Designing a nanobody against a TumE family protein

The target is a toxin-antitoxin system TumE family protein from Gammaproteobacteria.

Target sequence: MNPDQGMENLLEMNGWIIQQERGYWVRLEAWRVEPSEHIPHGIRYNLTLHDHHNQRLMGFDNAHVPKAGRKRGYKGRIVEYDHQHTDMNCKGEPYCFESPAQLIEDFWTAVDDCLKKHGVIG

Starting nanobody, numbered sequentially along the chain: QVQLQESGGGLVQAGGSLRLSCAASRSNFEILMTNWYRQPPGMQRELVATIFLSGGTDYADSVKGRFTISRDRARNTVYLQMNSLKPEDTGVYYCNAIAKSLETGLLYAYWGQGTQVTVSS

Modelled complex:
Amino acid sequence: MNPDQGMENLLEMNGWIIQQERGYWVRLEAWRVEPSEHIPHGIRYNLTLHDHHNQRLMGFDNAHVPKAGRKRGYKGRIVEYDHQHTDMNCKGEPYCFESPAQLIEDFWTAVDDCLKKHGVIG
Amino acid sequence: QVQLQESGGGLVQAGGSLRLSCAASRSNFEILMTNWYRQPPGMQRELVATIFLSGGTDYADSVKGRFTISRDRARNTVYLQMNSLKPEDTGVYYCNAIAKSLETGLLYAYWGQGTQVTVSS
Repeated sequence: MNPDQGMENLLEMNGWIIQQERGYWVRLEAWRVEPSEHIPHGIRYNLTLHDHHNQRLMGFDNAHVPKAGRKRGYKGRIVEYDHQHTDMNCKGEPYCFESPAQLIEDFWTAVDDCLKKHGVIG
Repeated sequence: QVQLQESGGGLVQAGGSLRLSCAASRSNFEILMTNWYRQPPGMQRELVATIFLSGGTDYADSVKGRFTISRDRARNTVYLQMNSLKPEDTGVYYCNAIAKSLETGLLYAYWGQGTQVTVSS
């Protein structure tokens, strides 16, 4: 994998609205920030799925502090605060950012699962 | 609405080759970033290969050196060339792609319906 290409592709998708069946739609937001202890990969992102009434159904973002950290000894020095939301009323779950390509793949898999759950696709 | 169509699957002997294709069902859409997944019998779907907007590629470790993903922009088709096939490569192969409407500029993301690949020993 070329990490520069994966990063460049994610940033290029910033502001994209991607249509789904039955008027559902996806919004992709991603931008570069100064790397920090909480965002060591230097990317802010907000990837969301909406229904035909523009209600958010799920999303991946890194604006939240992970609530699971009790076994983090060594990992506690580098903490990723990425979350995914898997339904309309979901609690945020920790998400381990590995790469921009993996983030995009995981998000589309979650979109597919959510659309199936809501009967939008088979 | 656009559907993705996979083709090129089939039965092949171990060590053989197949070339899978992923194309939009309508010609007024441009295929962009594309993933190939496979689902082995009784197992979860797994990512096999990705071609990014830039043309860069990435592969699962299990297929590196044997599989090649490519995009032919003139034919608006993404291919997965699978060489040195093994029985463990057996499964249903799906493409998942972002497509752009040439008429509206709107972007869509779709899964294909899948194509069966069976590798006999």

All structures and binding effects here are computational predictions, and none is an experimental measurement.

Round 1 makes two replacements in the binder's CDR3, L107A+Y110R. L107 rests against target W16 and I18 and forms a backbone hydrogen bond with target Q19, while Y110 has no stable contact. The pair is predicted to be unfavorable for binding, so the starting design remains the baseline. The variant cannot be placed reliably on the target. Alanine probably gives up useful hydrophobic packing, but the arginine could also be responsible.

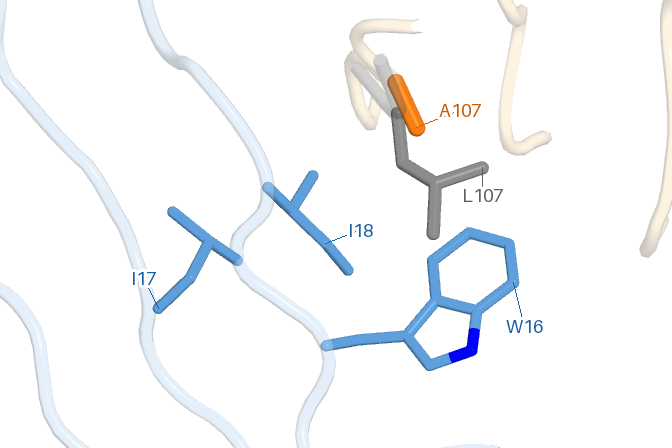
L107A near target W16, I17 and I18, with the old side chain gray, the new one orange and target residues blue. Dashes in these pictures mark polar contacts in a single prediction; the text follows the consensus of the predictions, so the two can differ.

Round 2 tries L53Y in CDR2, where the leucine lies against target W16. Bearing this replacement, the binder is expected to bind less strongly, and the baseline stays. No dependable pose emerges. A larger, rigid ring may fit poorly beside the tryptophan.

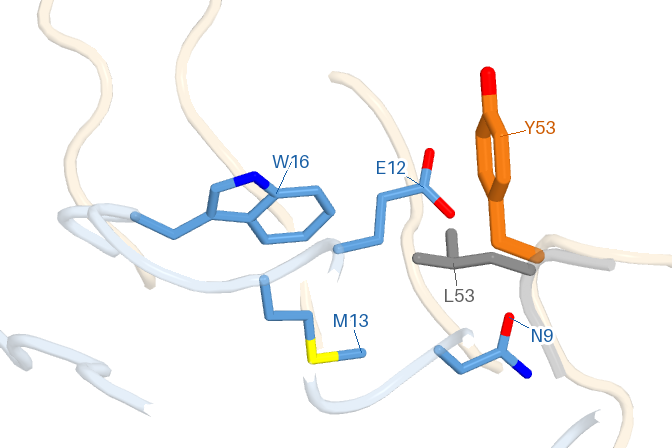
L53Y overlaid on the baseline pose, with target N9, E12, M13 and W16.

Round 3 combines N96D+Y110K at two CDR3 positions that have no lasting contact with the target. The variant's predicted affinity decreases, and it is dropped. Its placement is uncertain, and no direct contact explains the loss. Adding two charges may disturb the loop itself.

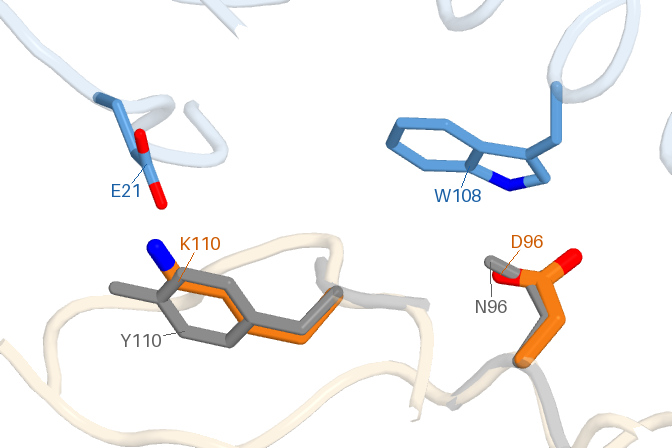
N96D+Y110K overlaid on the baseline pose, with target E21 and W108.

Round 4 tests L107I, at the leucine that touches target W16 and I18 and hydrogen-bonds to the Q19 backbone. Here the replacement raises predicted binding greatly and becomes the baseline. I107 keeps those contacts and adds target I17. The pose also shifts: binder L32 and M33 now meet target W16, and binder F52 reaches target E12, while binder L53 leaves W16 and binder A109 leaves target W108. Isoleucine branches at the beta carbon and favors an extended backbone, which probably suits pairing with this target strand.

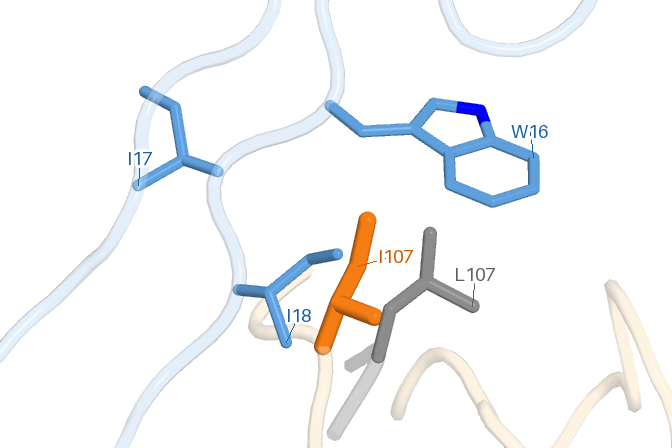
L107I beside target W16, I17 and I18.

Round 5 makes K100Q, at a CDR3 lysine with no steady target contact. K100Q is computed to be about neutral for binding and is not kept. The glutamine also stays clear of the target, so the positive charge seems to matter little here.

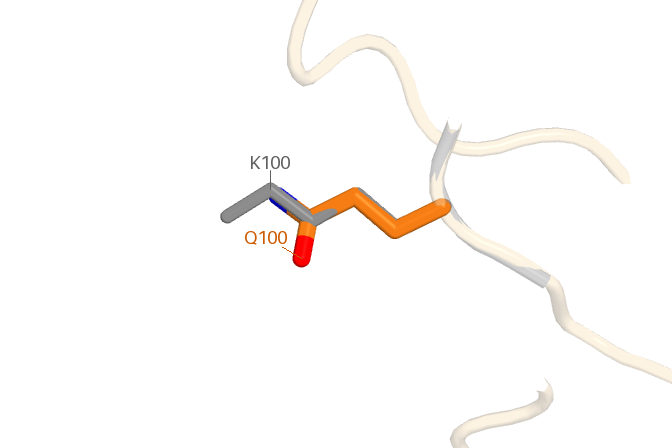
K100Q, with no target residue close enough to be drawn.

Round 6 pairs L102G+A109T in CDR3. L102 has no regular target contact, and A109 only grazes target Q19. With these replacements, the binder is predicted to bind more strongly, and both enter the baseline. G102 stays off the target, and T109 lightly touches target I18. Glycine may ease a turn, and beta-branched threonine may steady an extended stretch, but this round cannot separate their effects.

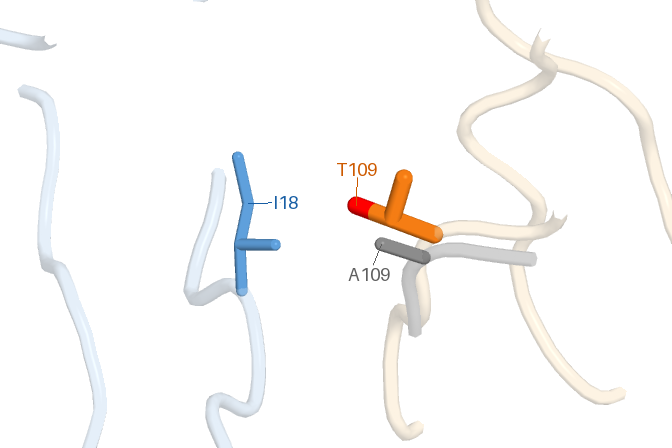
A109T beside target I18.

Round 7 introduces L106R, where the CDR3 leucine leans on target Q19. Modelled affinity falls sharply relative to the baseline, and leucine stays. The variant has no trustworthy pose. Arginine's length or positive charge may be hard to accommodate beside the paired backbones.

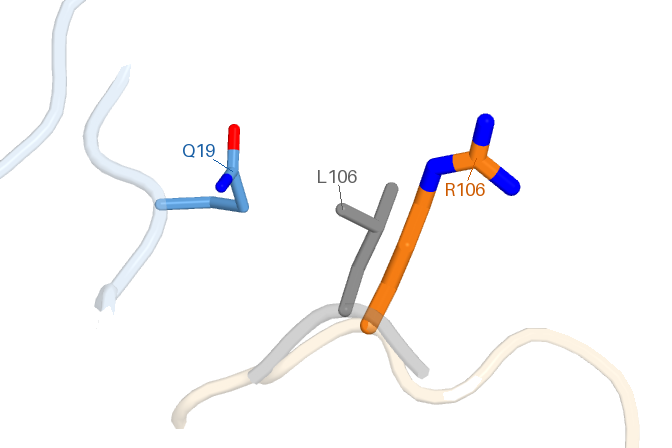
L106R overlaid on the baseline pose, with target Q19.

Round 8 tests L32W+T57N. In CDR1, L32 contacts target W16, and in CDR2, T57 makes a backbone hydrogen bond to target N9. Here the pair lowers predicted binding and is set aside. W32 still meets W16, but N57 only brushes target M1, Q5 and N9, and binder I107 loses its packing on W16. The bulky new ring may displace I107, and the missing hydrogen bond may add to the cost.

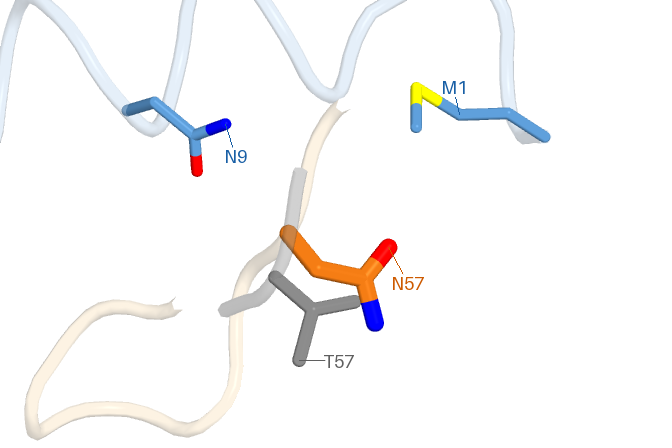
T57N beside target M1 and N9.

Round 9 tries L32I+S54N. L32 sits on target W16, and S54 in CDR2 holds target E12 through hydrogen bonds, including one involving the backbone. The combination is predicted to be very unfavorable for binding, and the baseline stands. No reliable complex is found. Serine's small hydroxyl group is a good partner for glutamate, and asparagine may not reproduce its geometry, although the changed branching at position 32 could matter too.

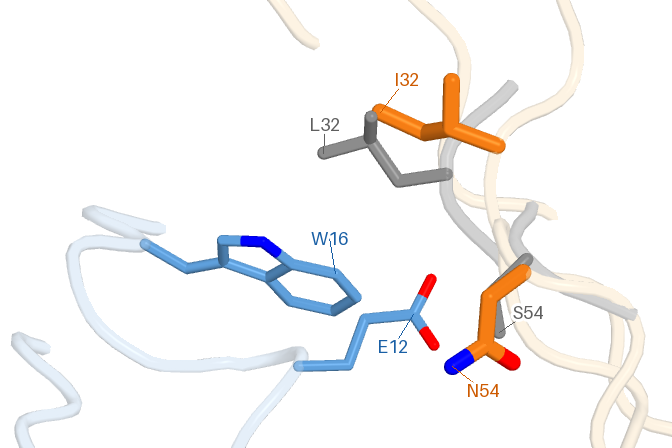
L32I+S54N overlaid on the baseline pose, with target E12 and W16.

Round 10 makes L106E, at the leucine resting on target Q19. Carrying glutamate, the binder is expected to bind with roughly unchanged strength, and the replacement is not adopted. E106 makes only slight contact with Q19. Close packing here thus appears dispensable, and the arginine result cannot be put down simply to losing a hydrophobic side chain.

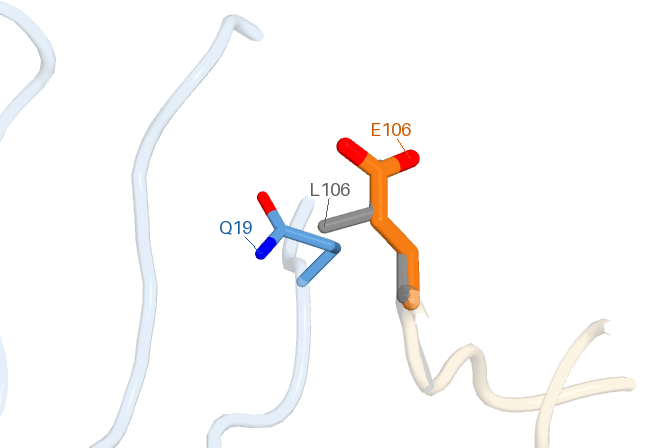
L106E beside target Q19.

Round 11 tests I98L in CDR3, where isoleucine lies against target W16 and I18. The variant's computed affinity increases, making it the new baseline. L98 touches the same two residues, and binder I107 gains a backbone hydrogen bond with target I17. Moving the branch one carbon outward probably lets the loop settle closer to the target strand. As in round 4, shape matters even when size and hydrophobicity hardly change.

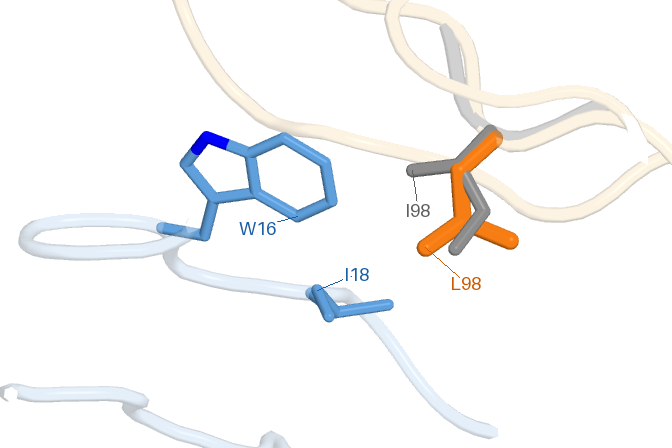
I98L beside target W16 and I18.

Round 12 tries D58I in CDR2, where aspartate lightly contacts target N9 and A101. Here the replacement reduces predicted binding, so aspartate stays. I58 packs against N9, yet the closer contact brings no benefit. A hydrophobic side chain may be a poor exchange for a well-solvated carboxylate next to this polar amide.

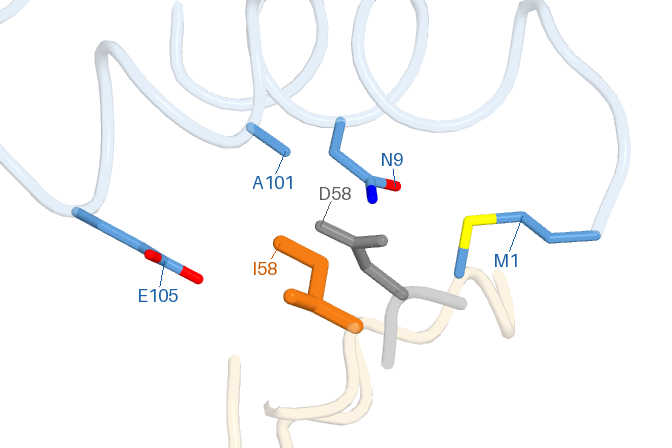
D58I with target M1, N9, A101 and E105.

Round 13 makes T109A, restoring the starting residue where threonine just reaches target I18. T109A is predicted to be strongly unfavorable for binding and is discarded. A109 skims target I18, Q19 and Q20, and such light contacts do not explain so large a loss. This round isolates the threonine's value in the current baseline, which may lie in supporting the shape of CDR3.

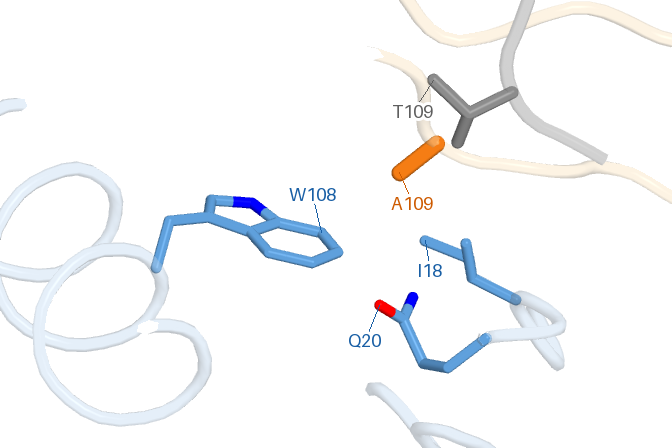
T109A with target I18, Q20 and W108.

Round 14 combines D58I+T109A. D58 is in loose contact with target N9 and A101, and T109 with target I18. Bearing both replacements, the binder is modelled to bind far less strongly, and neither is kept. I58 now rests on target A101, while A109 grazes target Q19. Each replacement lowers predicted binding alone, and the new packing evidently does not compensate.

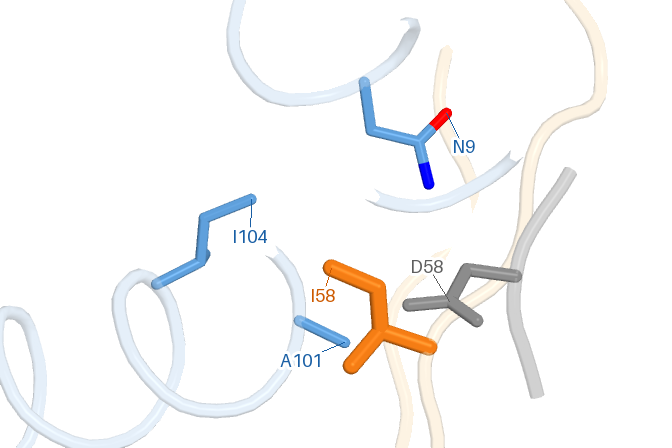
D58I with target N9, A101 and I104.

Round 15 tests L106V, at a leucine that now lies against both target I17 and Q19. Predicted affinity roughly matches the baseline, which is retained. The shorter valine touches both residues only lightly. Like the glutamate result, this suggests that the packing of this side chain contributes little.

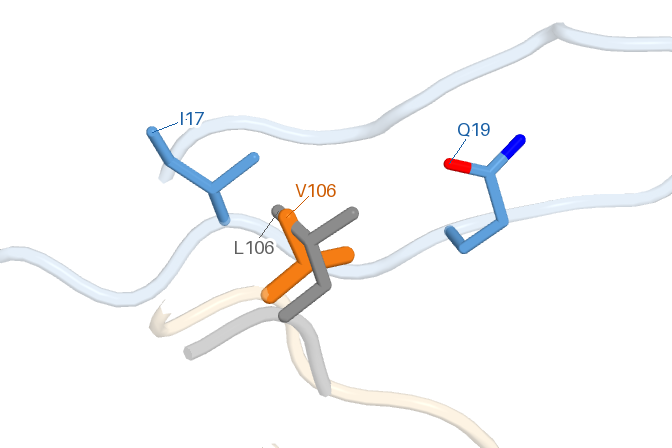
L106V beside target I17 and Q19.

Round 16 makes F52Y in CDR2, where phenylalanine nestles against target N9, E12, M13 and W16. Here the replacement lowers predicted binding steeply, and phenylalanine stays. The variant cannot be positioned with confidence. Tyrosine adds only a hydroxyl group, so the likely problem is that this snug site offers it no room or no hydrogen-bond partner.

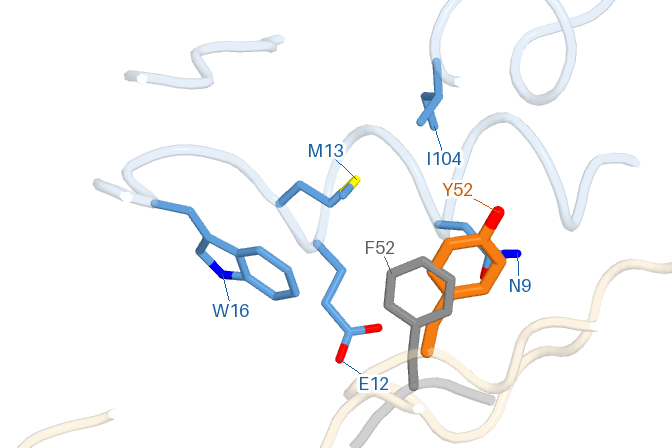
F52Y overlaid on the baseline pose, with target N9, E12, M13, W16 and I104.

Round 17 tries F52Y+G56A. F52 contacts target N9, E12, M13 and W16, while G56, also in CDR2, brushes target Q5 and N9. The pair is computed to be highly unfavorable for binding and is dropped. Again there is no dependable pose. F52Y alone is enough for such a loss, so we learn only that alanine does not rescue it.

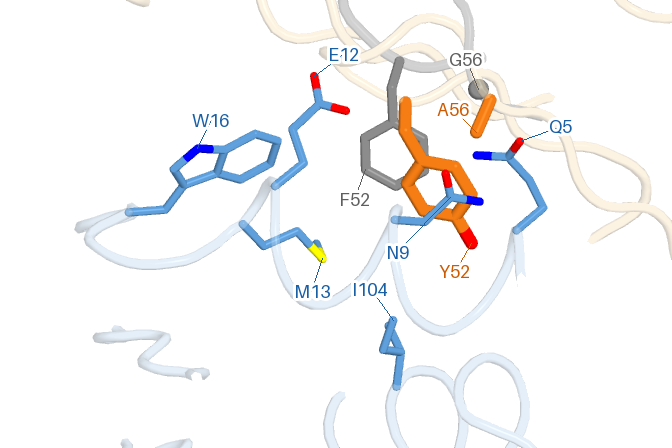
F52Y+G56A overlaid on the baseline pose, with target Q5, N9, E12, M13, W16 and I104.

Round 18 joins D58I+L106V. D58 grazes target N9 and A101, and L106 rests on target I17 and Q19. With both replacements, the binder is expected to bind much less strongly, and the baseline holds. I58 only skims N9, and V106 only skims I17 and Q19. The loss exceeds what either replacement gives alone, perhaps because weakening CDR3 packing matters more once CDR2 is compromised.

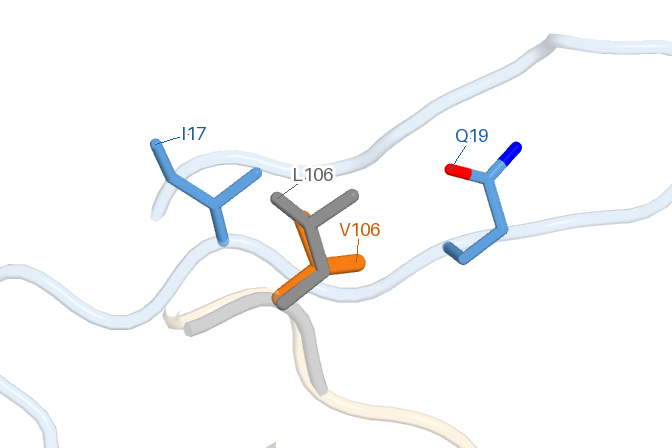
L106V with target I17 and Q19.

The best design is the baseline from round 11, carrying I98L+L102G+L107I+A109T. It is predicted to bind far better than the starting nanobody, and its interface is modelled with confidence.

Final sequence: QVQLQESGGGLVQAGGSLRLSCAASRSNFEILMTNWYRQPPGMQRELVATIFLSGGTDYADSVKGRFTISRDRARNTVYLQMNSLKPEDTGVYYCNALAKSGETGLIYTYWGQGTQVTVSS

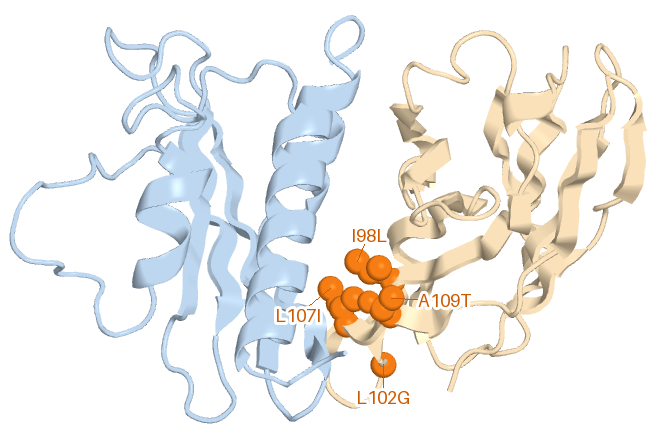
The final complex, with the target pale blue, the binder pale orange and side chains that differ from the start as orange spheres.

The predictions favor a binder that surrounds target W16 with well-fitted hydrophobic side chains and pairs its backbone with the adjoining strand. Binder L32, M33, F52, L98 and I107 all meet W16. L98 and I107 also cover target I18, I107 hydrogen-bonds to the backbone of target I17 and Q19, and binder L106 and Y108 lie against Q19. The preferred shapes are specific: leucine at 98, isoleucine at 107, and threonine over alanine at 109, despite its slight contact.

On the target helix bearing N9, E12 and M13, the predictions favor an unsubstituted phenyl ring at binder position 52, and aspartate over isoleucine at 58. They also support keeping binder S54 and T57, which hydrogen-bond to target E12 and N9, along with L32, though these are tested only in pairs. Position 100 tolerates glutamine, and 106 tolerates glutamate or valine as single replacements. The changes predicted to be worth avoiding are tyrosine at 52 or 53, arginine at 106 and, less certainly, charged residues at 96 or 110.